Engineer: This site mixes greasy side chains with charged ones across helix and strand, so a binder must cover the first kind without leaving the second short of water or partners. The target is a response regulator receiver domain-containing protein from Flavobacterium, and the binder is a nanobody.

Target sequence: MDKKLLIAIVDDDLIFQFIAERLIESINSEHQTIIFSDGKEAIDFIDSNRNEIDTLPDIIFLDINMPVMNGWQFLNKYIEIKSKIEKEITIYIVSSSKNPDDFIKAENINEVTDYIVKPINREKYTSILDSFCK

Starting nanobody: DVQLVESGGGLVQPGGSLRLSCAASGFTMPISHMGWFRQAPGKEREFIGAIEVSSGDTWYAYSEKGRFTISRDNSKNTLYLQMNSLRPEDTAVYYCAAKVSSGETPGLRIYWGQGTLVTVSS

Folding the sequences together gives this model.
Amino acid sequence: MDKKLLIAIVDDDLIFQFIAERLIESINSEHQTIIFSDGKEAIDFIDSNRNEIDTLPDIIFLDINMPVMNGWQFLNKYIEIKSKIEKEITIYIVSSSKNPDDFIKAENINEVTDYIVKPINREKYTSILDSFCK
Amino acid sequence: DVQLVESGGGLVQPGGSLRLSCAASGFTMPISHMGWFRQAPGKEREFIGAIEVSSGDTWYAYSEKGRFTISRDNSKNTLYLQMNSLRPEDTAVYYCAAKVSSGETPGLRIYWGQGTLVTVSS
């Protein structure tokens, strides 16, 4: 059974935003993407819609290095409000950083499903998205 | 309703020039960025360049430095791609894309055109 997914791309890189949307659409045109260029826009959206199951994303692809509010700050805020959010949201970190400290930090955050080093290709998106569909 | 329409593609000789246009219509929310991409047969879609609408700032894929120029006519809501010194490897379908705010869902959405074919003949 194919589920229509709402995927959030939280990343300030315009090229990444365009390519990610294109790749996700090419995998399944029924999936929708929503783009946030910093963690503050993303967390404000989630908090404002915490009771709106059809508006909240199913999956977040979260960059670390962003202006205003970085990915770590986003995660801290998300953890604070998570109990009040009426949807289970799956979060992947997507970052160019290969720093072992970042891997360890992500591993210690239960809300993070995986840490993916950029570039993320079509095959990797397909694998992740297919895991939500049967 | 919302539409991006590319035009200006066609057959051109190596070393030639071509200008592509992308007309945007039906957008009720502000377009923040527009860009050009291309897709050669059997390859993934690749970035060419983009423009931030409010500032006019542009940036380009490194490999396209100096050959391609992006511009926009705000009065016509039209994006342009000027391509010079064309090579057979530039043969591809060229796509326009726009990043806009969604009226139904906060945040920005991306829209794509249908593409225009550019063939650089040998």

Analyst: All structures and binding effects here are computed predictions, not measurements. Numbering runs sequentially along each chain, without an antibody scheme.

Engineer: True or false: glutamine in place of the binder's Gly107 costs predicted binding.

Analyst: True, so the start remains the running best. This CDR3 glycine only grazes the target's Ile34, Ile35 and Phe36. Glutamine yields no reliable pose, perhaps because it is too long for the space.

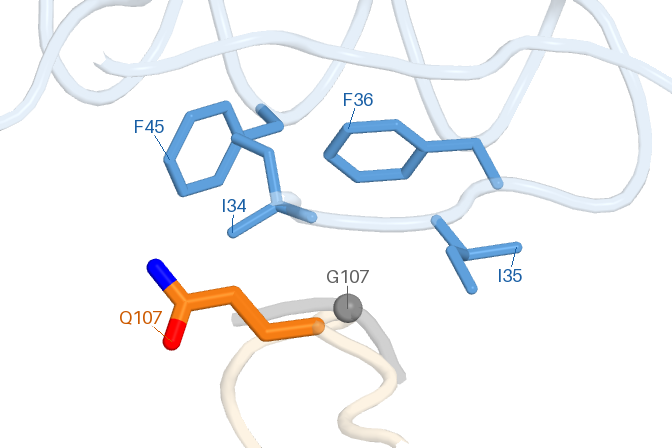
Glutamine (orange) in place of Gly107 (gray), with the target's Ile34, Ile35, Phe36 and Phe45 (blue). Throughout, dashed lines are the polar contacts of just the one model drawn; the text follows the consensus of the predictions, so the two can differ.

Engineer: Where does lysine in place of Ile110 stand against the running best?

Analyst: Behind it in predicted binding, so it is dropped. This CDR3 isoleucine nestles among the target's Gln17, Phe18, Glu21 and Ile35. With lysine the pose is uncertain; burying a charge there is probably costly, even near Glu21.

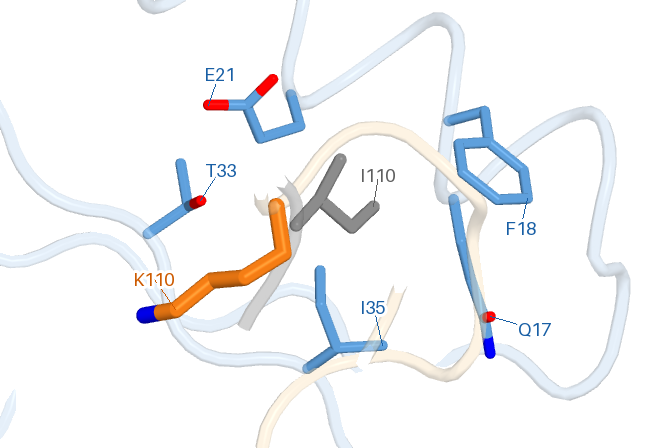
Lysine in place of Ile110, overlaid on the earlier pose, with target Gln17, Phe18, Glu21 and Ile35.

Engineer: Classify alanine in place of Gly107: affinity-enhancing, affinity-reducing or neutral?

Analyst: Affinity-enhancing in the prediction, and it is kept. Alanine rests against the target's Ile34 and Phe36, which glycine hardly reaches, and the binder's Pro106 gains contact with target Phe36 and Glu41. A methyl group seems to fill a space too small for glutamine.

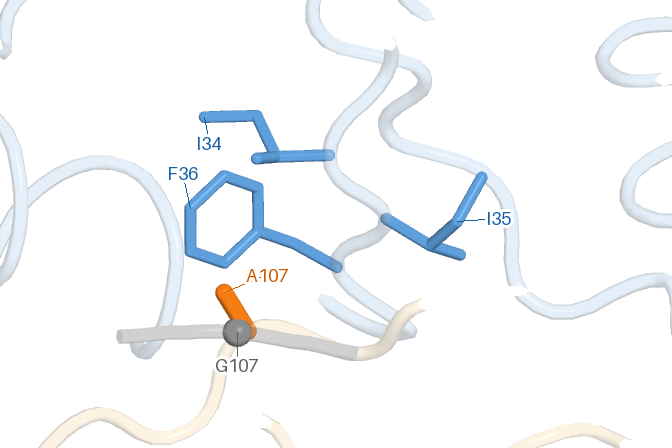
Alanine in place of Gly107, with target Ile34, Ile35 and Phe36.

Engineer: Rate valine in place of Leu108: helps, hurts or neutral?

Analyst: It hurts modelled binding and is dropped. This CDR3 leucine lies against the target's Ile35, and their backbones share a hydrogen bond. Valine gives no dependable pose; its shorter side chain may cover the strand poorly.

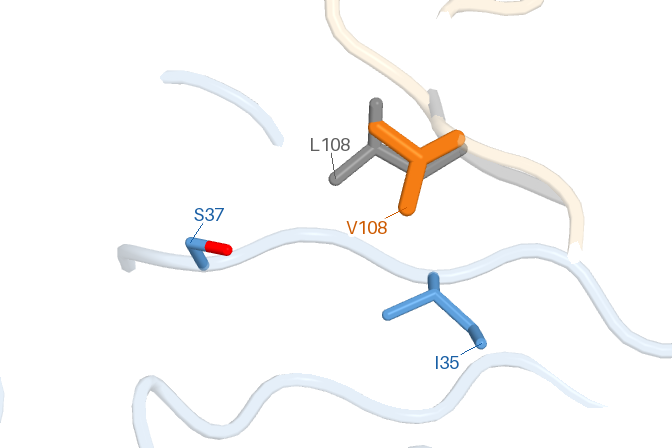
Valine in place of Leu108, with target Ile35 and Ser37.

Engineer: With tyrosine in place of Leu108, is binding expected to be tighter or weaker?

Analyst: Far tighter, as predicted from structure, making this the running best. The backbone bond to target Ile35 survives, though packing there recedes and the binder's Pro106 leaves target Phe36. The binder's Lys99 gains a hydrogen bond to target Ser37, so tyrosine may help by repositioning the loop.

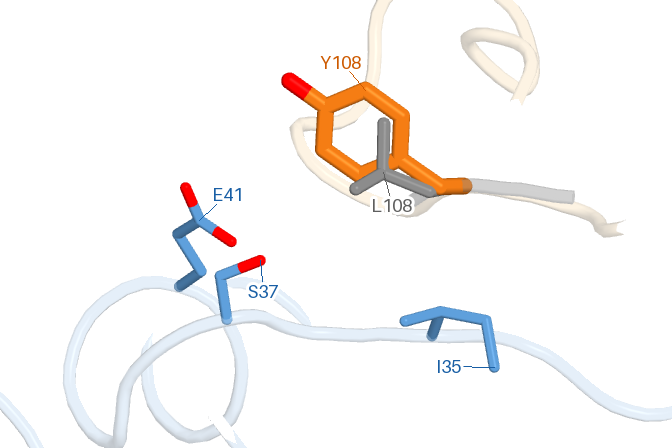
Tyrosine in place of Leu108, with target Ile35, Ser37 and Glu41.

Engineer: True or false: arginine in place of Asp57 costs binding.

Analyst: False; predicted binding is retained, and aspartate stays. Neither residue at this CDR2 position holds a target contact. The binder's Lys99 picks up target Phe18, without evident benefit.

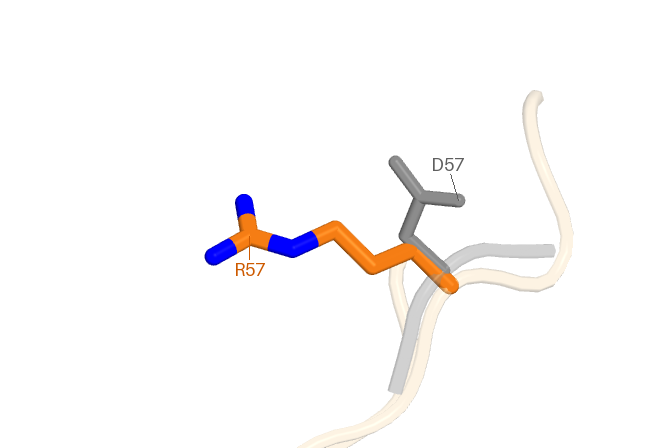
Arginine in place of Asp57, with no target residue close enough to draw.

Engineer: Where does tryptophan in place of Ser102 stand?

Analyst: Ahead in computed binding, and it is carried forward. This CDR3 serine has no lasting partner, whereas tryptophan reaches the target's Ile34 and Phe45. Its broad ring plausibly shields that hydrophobic patch from water.

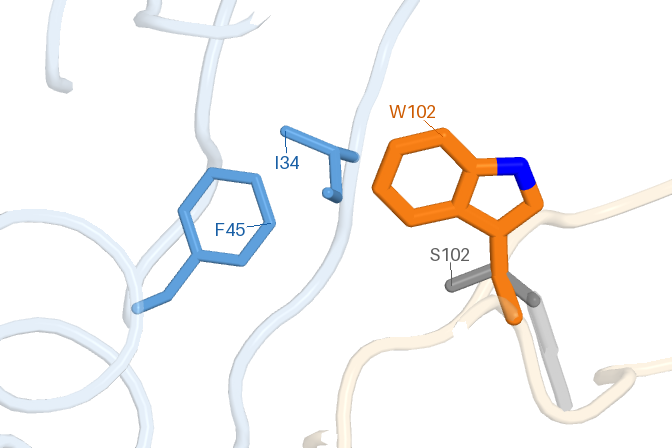
Tryptophan in place of Ser102, with target Ile34 and Phe45.

Engineer: Classify serine in place of Pro30 by its effect on affinity.

Analyst: Neutral in the prediction, so proline stays. Neither residue engages the target steadily from this CDR1 position.

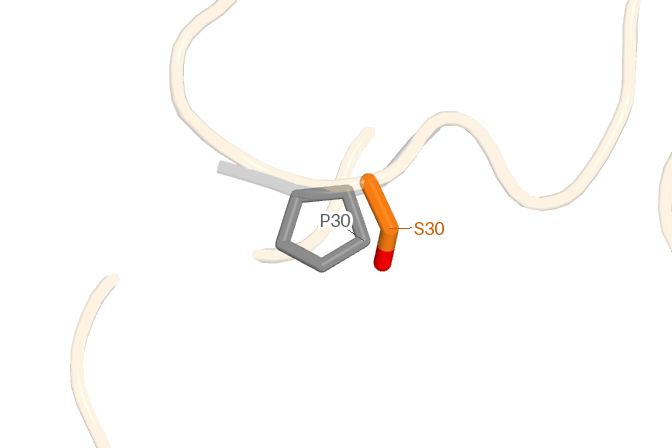
Serine in place of Pro30, with no target residue close enough to draw.

Engineer: Rate leucine in place of Tyr108, now that Trp102 is present.

Analyst: It hurts predicted binding, so tyrosine stays. Here both residues touch the target's Ile35 and bond to its backbone, but with leucine the binder's Lys99 loses its hydrogen bond to target Ser37. That again suggests tyrosine acts indirectly.

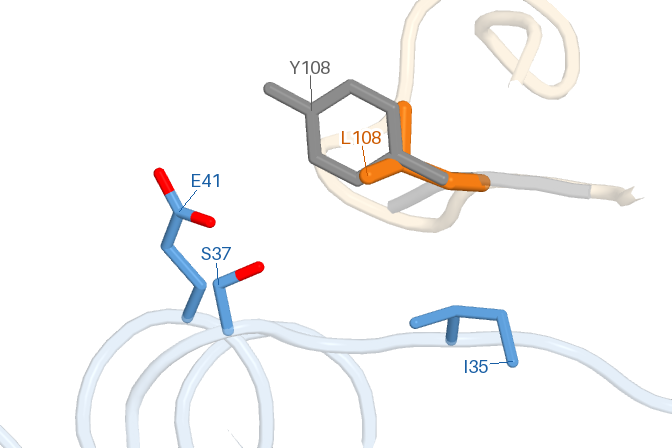
Leucine in place of Tyr108, with target Ile35, Ser37 and Glu41.

Engineer: With methionine in place of Ala97, does the nanobody bind more or less avidly?

Analyst: Far less avidly in the model, and alanine stays. Both residues meet the target's Phe18 from the base of CDR3. The binder's Pro106 gains target Phe36 and Phe45, and its Arg109 bonds to the backbone of target Thr33, but its Ile110 loses target Gln17. Extra bulk against Phe18 may shift the whole loop.

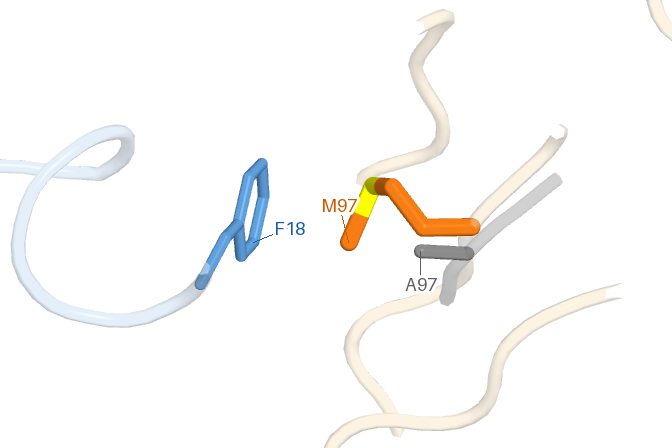
Methionine in place of Ala97, with target Phe18.

Engineer: True or false: serine in place of Arg109 costs binding.

Analyst: False; computed binding holds, and arginine stays. This CDR3 arginine just brushes the target's Gln32 and Thr33, and serine brushes only Thr33, so there seems little to lose.

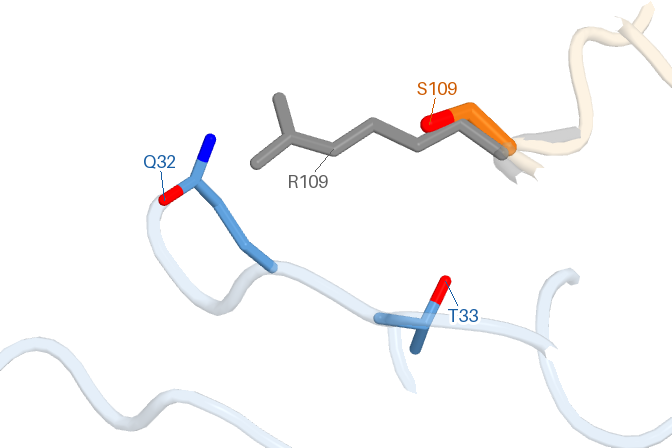
Serine in place of Arg109, with target Gln32 and Thr33.

Engineer: Where does arginine in place of Asp57 stand on the present running best?

Analyst: Level with it in predicted binding, and it is not kept. Again neither residue has a steady target partner, which probably explains why reversing the charge matters so little.

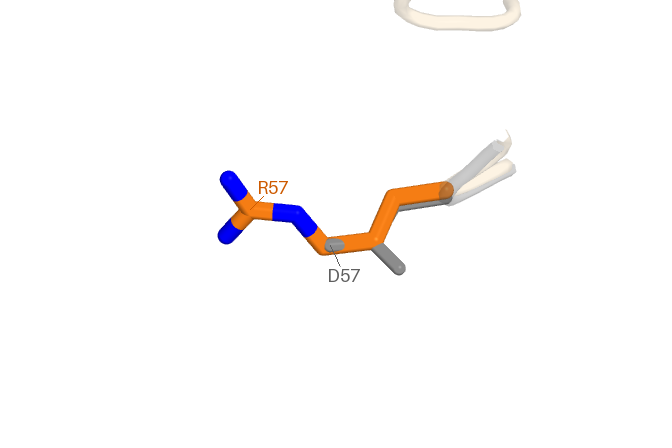
Arginine in place of Asp57, with no target residue near enough to show.

Engineer: Classify leucine in place of Trp102.

Analyst: Neutral for predicted affinity, so tryptophan stays. Leucine keeps the contact with target Ile34 and gives up Phe45, suggesting that covering Ile34 is enough.

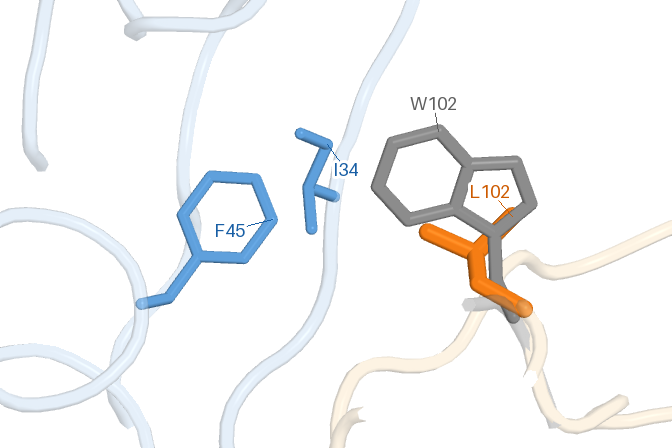
Leucine in place of Trp102, with target Ile34 and Phe45.

Engineer: Rate asparagine in place of Glu104.

Analyst: It helps modelled binding and joins the running best. Neither residue at this CDR3 position contacts the target steadily, though the binder's Pro106 gains target Phe36 and its Arg109 gains target Gln32. Removing the charge may let the loop settle differently, but the contacts leave the cause open.

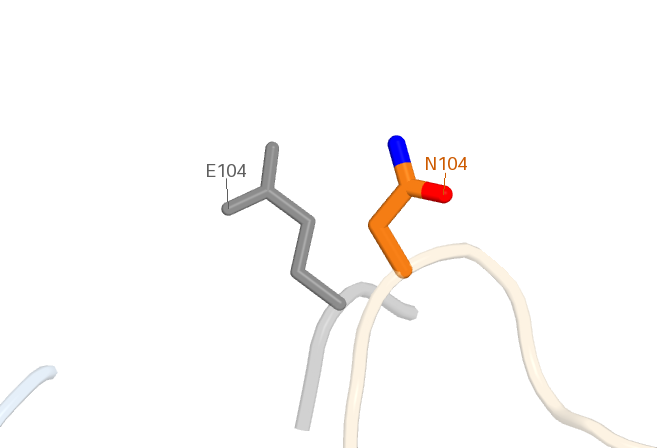
Asparagine in place of Glu104, with no target residue near enough to show.

Engineer: With tyrosine in place of Ala97, is binding tighter or weaker?

Analyst: Predicted to be far weaker, so alanine stays. Tyrosine still meets the target's Phe18, while the binder's Arg109 loses target Gln32. As with methionine, crowding is the likely cause.

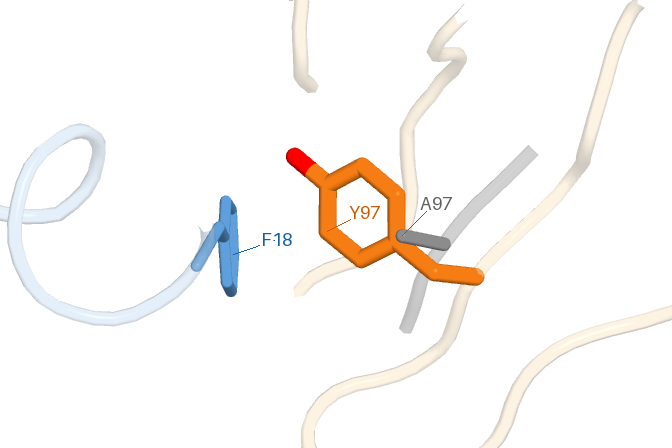
Tyrosine in place of Ala97, with target Phe18.

Engineer: True or false: phenylalanine in place of Lys99 costs binding.

Analyst: True; the predicted loss is large, and lysine stays. From CDR3 it donates hydrogen bonds to the target's Gln17 and Ser37. Phenylalanine's ring can make neither, which may be why no trustworthy pose emerges.

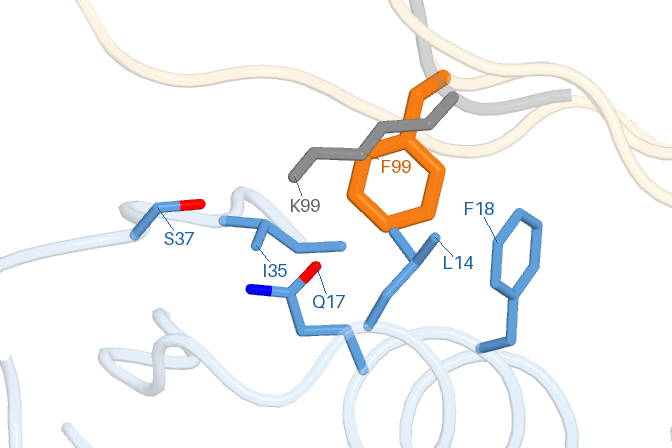
Phenylalanine in place of Lys99, with target Leu14, Gln17, Phe18, Ile35 and Ser37.

Engineer: Where does alanine in place of Pro106 stand?

Analyst: Level in computed binding, so proline stays. This CDR3 proline touches the target's Phe36, Glu41 and Phe45. Alanine keeps only Glu41, and the binder's Arg109 loses target Gln32, so those lost contacts appear dispensable.

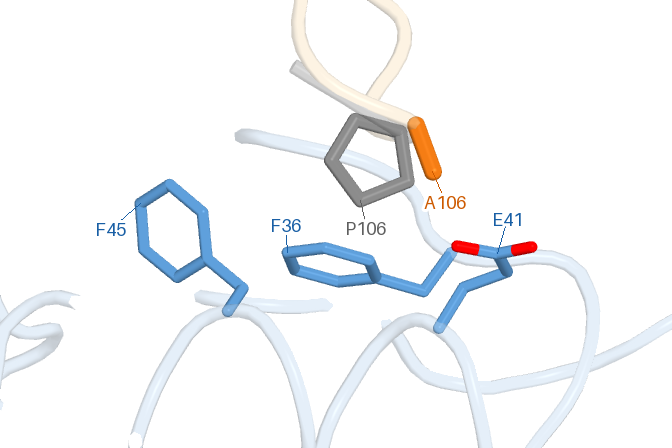
Alanine in place of Pro106, with target Phe36, Glu41 and Phe45.

Engineer: Which design ranks highest overall?

Analyst: The one combining Trp102, Asn104, Ala107 and Tyr108. Its predicted binding is far better than the start's, and its interface is modelled with confidence.

Its sequence: DVQLVESGGGLVQPGGSLRLSCAASGFTMPISHMGWFRQAPGKEREFIGAIEVSSGDTWYAYSEKGRFTISRDNSKNTLYLQMNSLRPEDTAVYYCAAKVSWGNTPAYRIYWGQGTLVTVSS

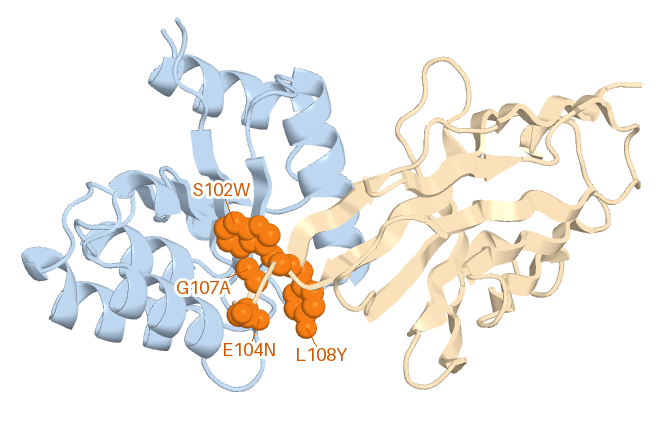
The whole final complex, with the target pale blue, the binder pale orange and side chains that differ from the start as orange spheres.

Engineer: What does this target want from a binder?

Analyst: The predictions favor covering both a helix and a strand. On the helix, the binder's His33 and Trp59 meet target Leu14, its Phe47 meets Ile15, its Phe37 meets Phe18 and Ile19, and its Trp112 lies against Phe18 and Arg22 while bonding to Glu21. No trial tests those binder positions. Near target Phe18, the predictions favor a small residue at binder position 97 and a hydrophobic one at 110.

Along the strand, they favor alanine at binder position 107, tyrosine at 108 with its backbone bonded to target Ile35, and tryptophan or leucine at 102 over target Ile34. The binder's Lys99 links target Gln17 and Ser37, and asparagine is preferred to glutamate at 104. Binder positions 30, 57, 106 and 109 tolerate the edits tried. The predictions argue against bulk at 97, phenylalanine at 99, glutamine at 107, valine or leucine at 108, and lysine at 110.